The target was a bacterial DUF2384 domain-containing protein.

Target sequence: MLMTMRAPATRYEVGEWPDLRQDATRIRLTPAAVTAMHRLAGEWKLTAEQMQDLLGGVSASTWHAWRNRPPRDLGVDRLTRASLLLGIHTALQAIHSPEIARMWIQLPNSNPIFGGRTPLEAMREGGIPAMVEVRALLDGRRGGL

Starting minibinder: SLEELIGPTEEEVLSLLEIKDKEALRKFIEEVAPTPPQRRRLAEYLLKEYGDDPRGEEVLKAVISMI

Backbone model:
Amino acid sequence: MLMTMRAPATRYEVGEWPDLRQDATRIRLTPAAVTAMHRLAGEWKLTAEQMQDLLGGVSASTWHAWRNRPPRDLGVDRLTRASLLLGIHTALQAIHSPEIARMWIQLPNSNPIFGGRTPLEAMREGGIPAMVEVRALLDGRRGGL
Amino acid sequence: SLEELIGPTEEEVLSLLEIKDKEALRKFIEEVAPTPPQRRRLAEYLLKEYGDDPRGEEVLKAVISMI
Repeated sequence: MLMTMRAPATRYEVGEWPDLRQDATRIRLTPAAVTAMHRLAGEWKLTAEQMQDLLGGVSASTWHAWRNRPPRDLGVDRLTRASLLLGIHTALQAIHSPEIARMWIQLPNSNPIFGGRTPLEAMREGGIPAMVEVRALLDGRRGGL
Repeated sequence: SLEELIGPTEEEVLSLLEIKDKEALRKFIEEVAPTPPQRRRLAEYLLKEYGDDPRGEEVLKAVISMI
């Protein structure tokens, strides 16, 4: 049985996502992205406010409503954020057990890119640029560093 | 080898569990697990073997903060 081996995360890596400038692409991806973000919030034990900030700002009522009624088009910015966060999740799963990954996201970190903040706070504050930095850090670790 | 797997010996891990001063703990972690891969493996070991021990939780948090 050779069909059980798959590259675990290639569809979630930033460089491999479809062109988000195309309306049809965003509309197609939006339901799955919203579902994935609600799942990620559960896995990382994020508050609603924390996930709302990671997504670039969204009201609590809108975020809650999206569980059953995703928007037609989440937009380039939020889909980019979702793509990066999923890439980070996949990279963490490749090098850590789920419990360690969850703790790593939420604990102060001595790596200079965090400056003593938690990785979660760095990404909440720095947005897409910070998420790119975190993804790059973790990609280096997937190579055994 | 055992050092390649997690870095510290079991005796060294037991010593980590007894250190109460945060700065001393961080310095000893760096001494016994000086590389990032060793610290990552030490975190997994502590979770598995000492996850239910309050001393283990504190050492684990310190190690995770250093990876």

Nothing was measured at the bench; all structures and effects on binding were computed.

The binder was first changed by Pro37→Ala/Ile67→Val, and what followed was weaker predicted binding. Pro37, in helix 3, had only grazed target Gly144 and Leu145, whereas the terminal Ile67 had rested on target Trp104 and made backbone hydrogen bonds to it and to Asn109. The variant could not be placed reliably, and neither replacement could be singled out. The starting design remained the reference.

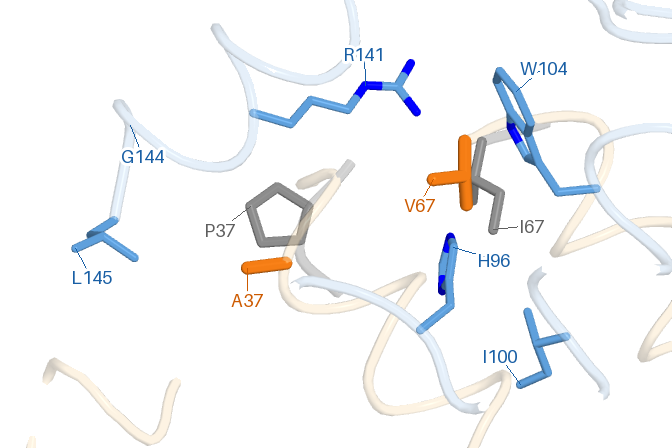
Pro37→Ala/Ile67→Val, with old side chains in gray, new ones in orange and target residues, including His96, Trp104 and Leu145, in blue. Throughout, dashed lines are the polar contacts of just the one model drawn; a bond that most other predictions lack is treated as absent in the text.

The predicted consequence of Pro36→Ile was stronger binding. This helix 3 proline had brushed target Leu145, and isoleucine found no lasting partner, so the benefit may have been indirect. Binder Arg40 no longer sat near the like charge of target Arg141, and binder Ile67 gained packing against target His96 while losing its two backbone hydrogen bonds. This variant became the reference.

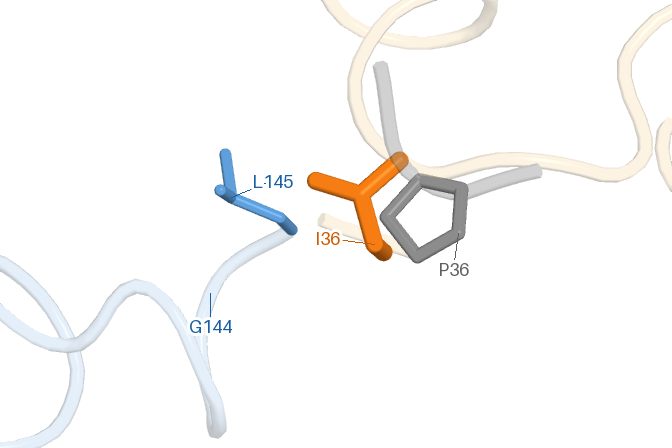
Pro36→Ile beside target Gly144 and Leu145.

Binding was next modelled for Glu44→Asn/Ile64→Leu, which hurt it badly. Glu44, in helix 3, had hydrogen-bonded to both the side chain and backbone of target Ser97. Ile64, in helix 4, had nestled among target Ile100, Met103, Trp104 and Leu107. No trustworthy complex emerged; a shorter polar group, a differently branched hydrophobe or both might have spoiled the fit.

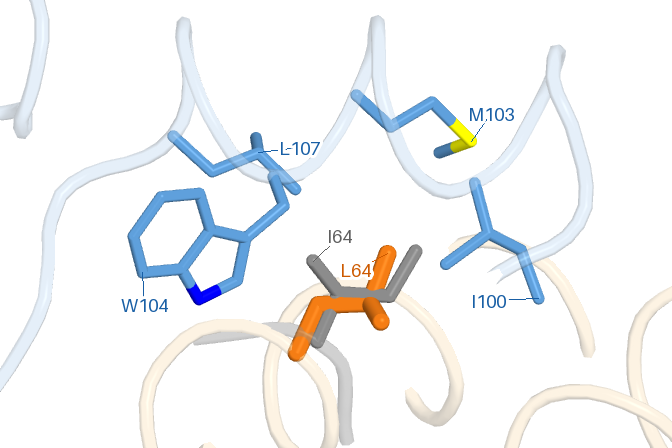
Ile64→Leu among target Ile100, Met103, Trp104 and Leu107.

Changing the binder by Lys61→Trp impaired predicted binding. Both side chains lay against target Leu107 from helix 4, so the bulky indole acquired no new partner. The contacts did not explain the loss.

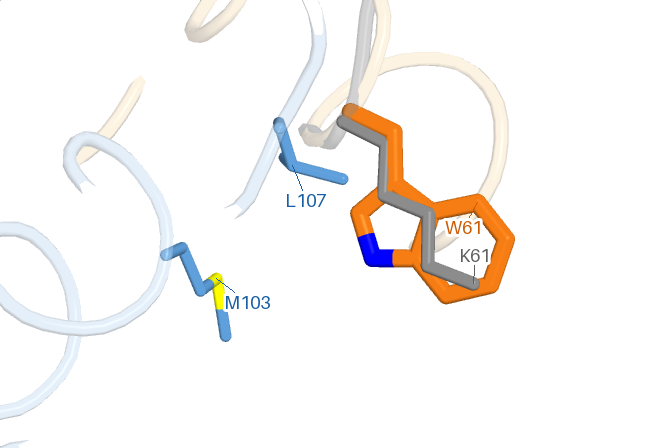
Lys61→Trp near target Met103 and Leu107.

The result of Pro37→Phe/Ile67→Leu was essentially unchanged predicted binding. Phe37 lost proline's glancing contact with target Leu145. Leu67 stayed against target His96 and traded packing on Trp104 for backbone hydrogen bonds to Trp104, Asn109 and Arg141. Gains and losses may have cancelled, and the reference was retained.

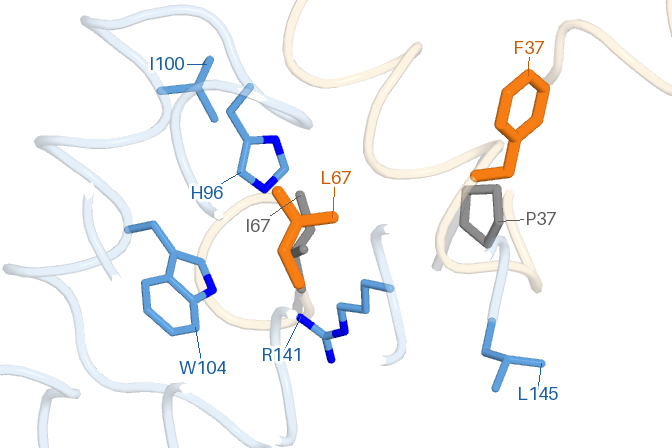
Pro37→Phe/Ile67→Leu with target His96, Trp104, Arg141 and Leu145.

When Pro37→Leu/Ser65→Leu was evaluated, predicted binding fell sharply. Pro37 had scarcely met the target, but Ser65, in helix 4, had hydrogen-bonded to the backbone of target Pro108 and, through its own backbone, to Ser110. Leucine lacks the hydroxyl for the first bond, a plausible cost, although the paired change gave no dependable structure to check.

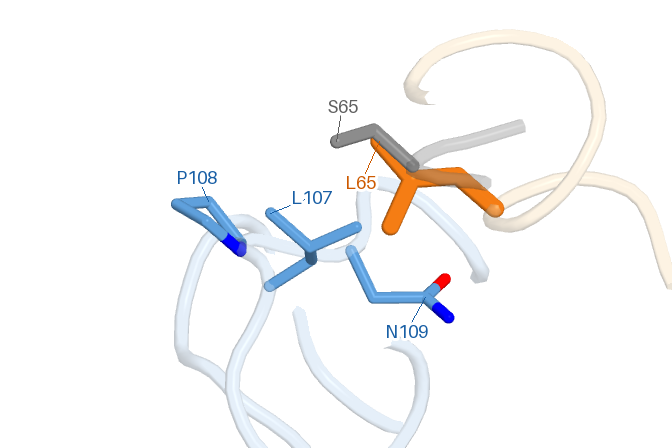
Ser65→Leu beside target Leu107, Pro108 and Asn109.

The binder was then altered by Glu44→Thr, and weaker predicted binding followed. Both hydrogen bonds to target Ser97 disappeared, leaving only a light touch on Ile100. Threonine can form hydrogen bonds, but was probably too short to span this gap.

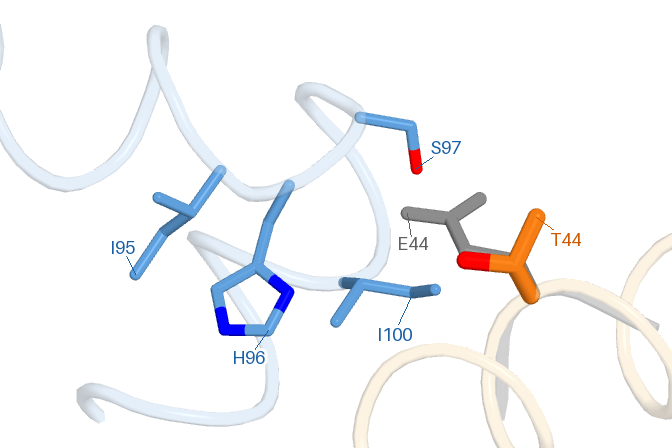
Glu44→Thr with target His96, Ser97 and Ile100.

The computed consequence of Ser65→Leu/Met66→Ser was much weaker binding. Met66, at the end of helix 4, had merely skimmed target Ser110, and the variant had no convincing placement. Both variants carrying Leu65 had now fared very poorly, suggesting that serine's hold on the target loop mattered, though neither isolated it.

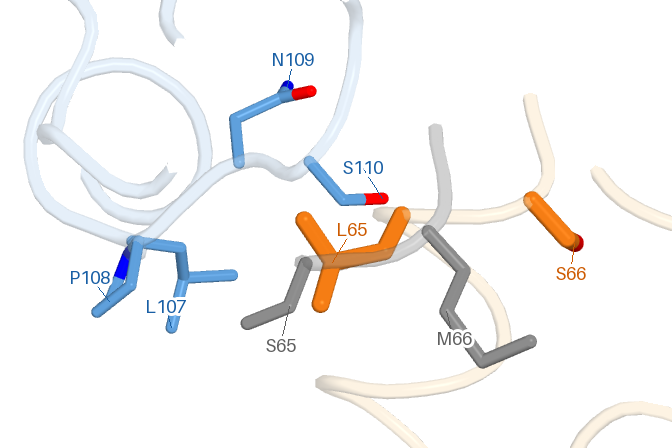
Ser65→Leu/Met66→Ser along target Leu107, Pro108, Asn109 and Ser110.

Binding was modelled for Arg40→Ile/Ala43→Ser, which helped it greatly. In helix 3, Ile40 kept arginine's packing against target Ile95 and His96, while Ser43 settled against target Ile100, which alanine had hardly reached. A compact hydrophobe may have suited this patch better than a long cation, but the credit could not be divided. Both replacements entered the reference.

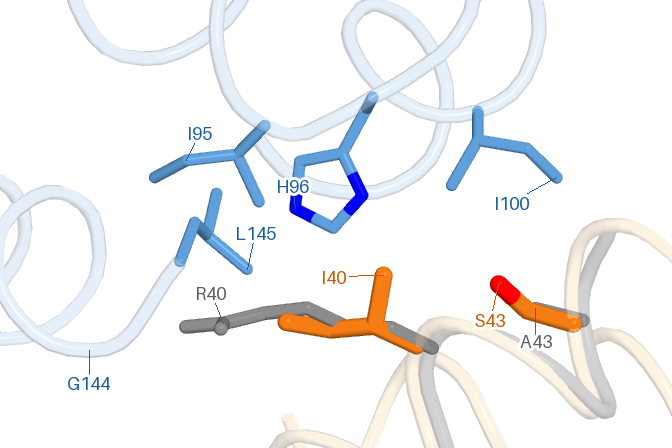
Arg40→Ile/Ala43→Ser facing target Ile95, His96 and Ile100.

With the change Ile36→Asp came a decline in predicted binding. In the current reference, Ile36 leaned on target Arg141, and aspartate made a salt bridge to it instead. The ion pair perhaps failed to repay the lost packing and the cost of stripping water from both charges.

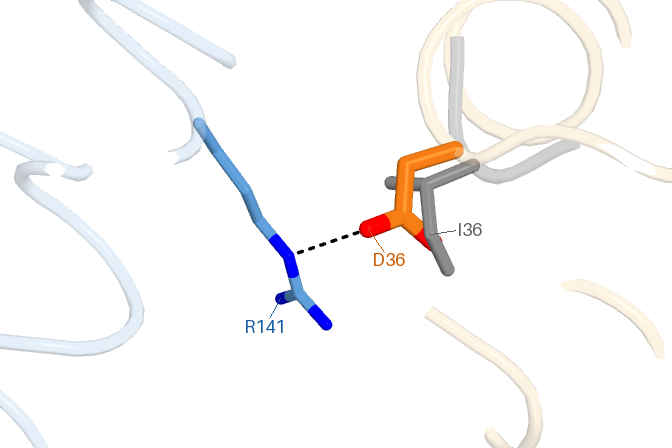
Ile36→Asp next to target Arg141.

The expected effect of Thr35→Ser was weakened binding. Neither residue, in the loop before helix 3, held any persistent contact with the target, so the interface offered no explanation.

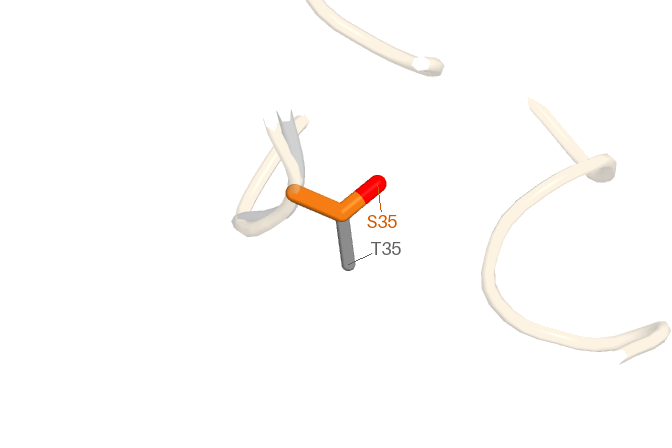
Thr35→Ser, with no target residue near enough to draw.

Ile40→Leu was evaluated next and hurt predicted binding severely. Leucine still met target His96 but lost Ile95, and binder Glu44 stopped packing against target Ser97. Since the two isomers are similarly hydrophobic, shape was the likely issue, with isoleucine's branch near the backbone fitting better.

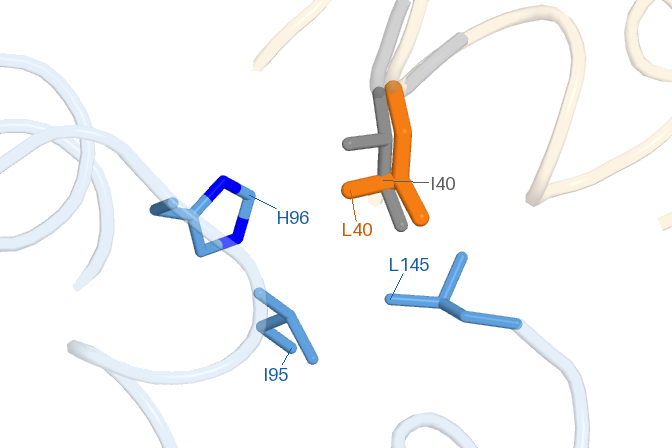
Ile40→Leu with target Ile95, His96 and Leu145.

The binder was changed by Ser43→Met, and a large loss of predicted binding followed. Serine had fitted against target Ile100, whereas the methionine variant found no reliable binding mode. As both alanine and serine had been accommodated, there was probably room only for a small residue.

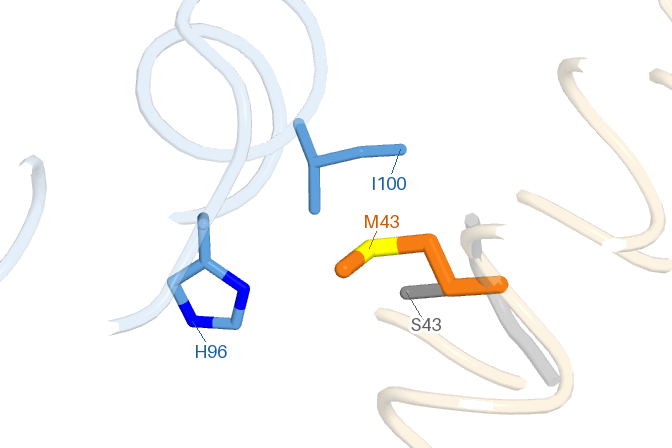
Ser43→Met laid onto the reference pose, near target His96 and Ile100.

The consequence of Glu44→Met was a steep drop in computed binding. Glutamate had both packed against target Ser97 and hydrogen-bonded to it. The new arrangement was uncertain, but methionine offers similar length without the carboxylate, suggesting that reach alone was insufficient.

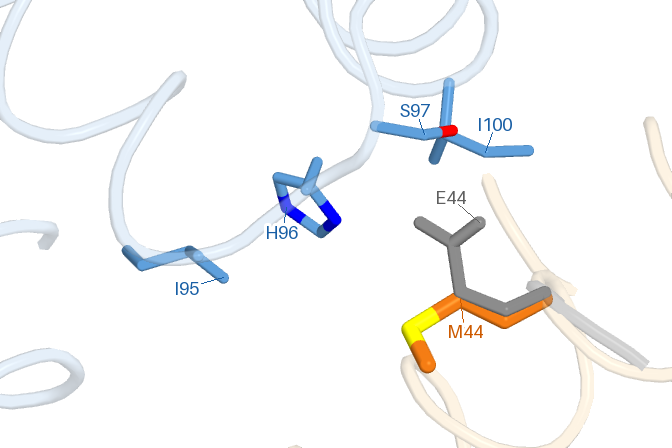
Glu44→Met laid onto the reference pose, near target His96, Ser97 and Ile100.

Binding was computed for Leu47→Phe/Ile67→Val, which harmed it greatly. Phe47, in helix 3, retained leucine's contacts with target Glu99 and Ile100. Val67 kept the packing on target Trp104 and the backbone hydrogen bond to Arg141 that Ile67 now made, but lost His96. Either that gap or the bulkier ring at position 47 could have been responsible.

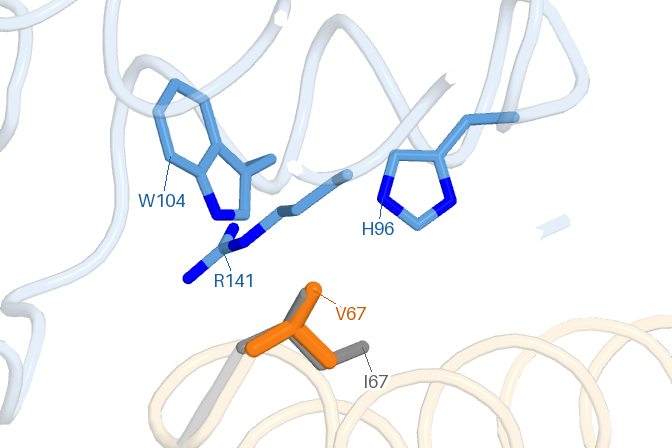
Ile67→Val among target His96, Trp104 and Arg141.

Changing the binder by Glu57→Arg enhanced predicted binding. The glutamate, in helix 4, had lacked a stable partner, whereas arginine formed a salt bridge with target Glu99. Unlike the bridge from Asp36, this one displaced no existing contact at its position, which may be why it paid. Arg57 joined the reference.

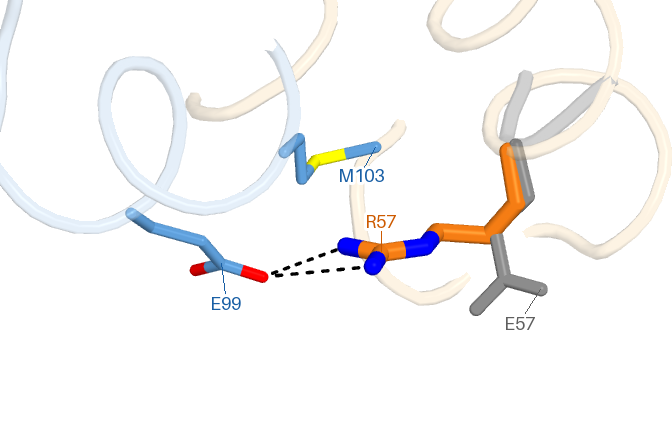
Glu57→Arg with target Glu99 and Met103.

The predicted result of Leu47→Val was weaker binding. Valine still touched target Ile100 but no longer Glu99, presumably because it was a carbon too short to cover both.

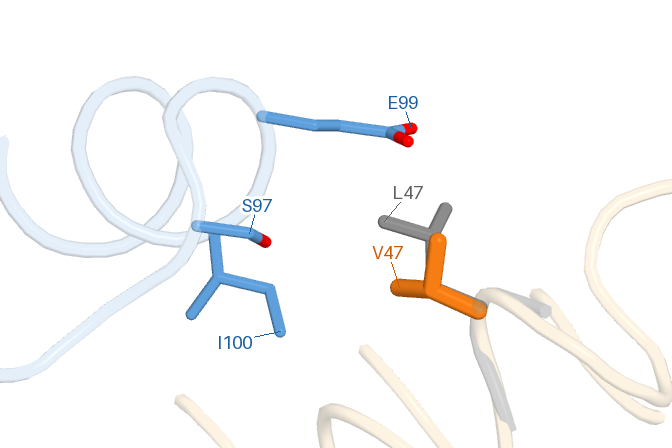
Leu47→Val near target Ser97, Glu99 and Ile100.

Binding was modelled for Glu44→Thr/Arg57→Trp, which reduced it sharply. Thr44 again gave up the hydrogen bonds to target Ser97 and only grazed Ile100. Trp57 lay against target Met103, forfeiting the salt bridge to Glu99. Threonine alone had been harmful in an earlier reference, and losing the ion pair probably added to the damage.

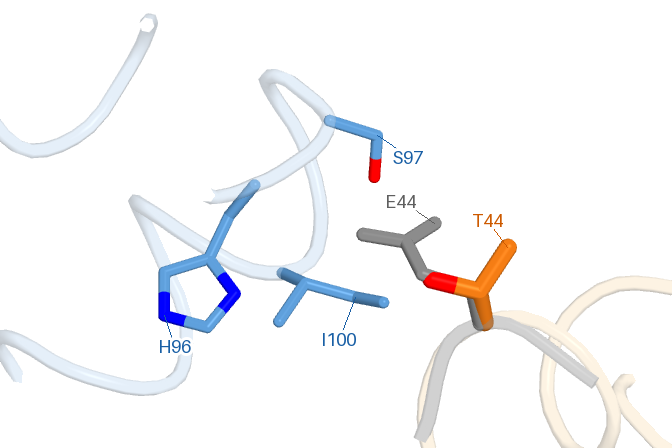
Glu44→Thr beside target His96, Ser97 and Ile100.

The best design overall carried Pro36→Ile/Arg40→Ile/Ala43→Ser/Glu57→Arg. Its interface was modelled with confidence, and its predicted binding was far better than that of the start.

Final sequence: SLEELIGPTEEEVLSLLEIKDKEALRKFIEEVAPTIPQRIRLSEYLLKEYGDDPRGREVLKAVISMI

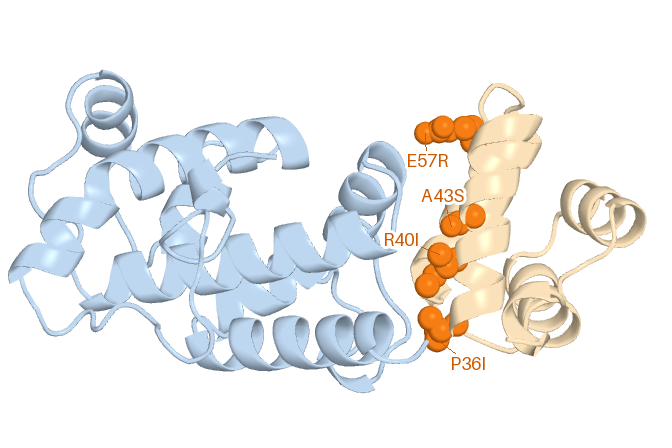
The final complex, with the target in pale blue, the binder in pale orange and side chains that differ from the start as orange spheres.

Against this target, the predictions favored closely fitted aliphatic side chains supported by a few polar links. Binder Ile64 covered target Ile100, Met103, Trp104 and Leu107, flanked by binder Leu47, Leu60 and Lys61. Binder Ile40 met target Ile95 and His96, binder Ile67 spanned target His96 and Trp104, and binder Ile36 rested on target Arg141. The preferred polar residues were glutamate at 44 for target Ser97, arginine at 57 for target Glu99 and, on less direct evidence, serine at 65 for the target loop at Pro108 and Ser110. Position 43 did best when small.

The predictions argued against removing the carboxylate at 44, shortening Leu47, shifting the branch of Ile40, or placing serine at 35, aspartate at 36, methionine at 43 or tryptophan at 61. Leucine at 64 or 65, phenylalanine at 47, tryptophan at 57 and valine at 67 also looked unfavorable, though each was seen only alongside another replacement.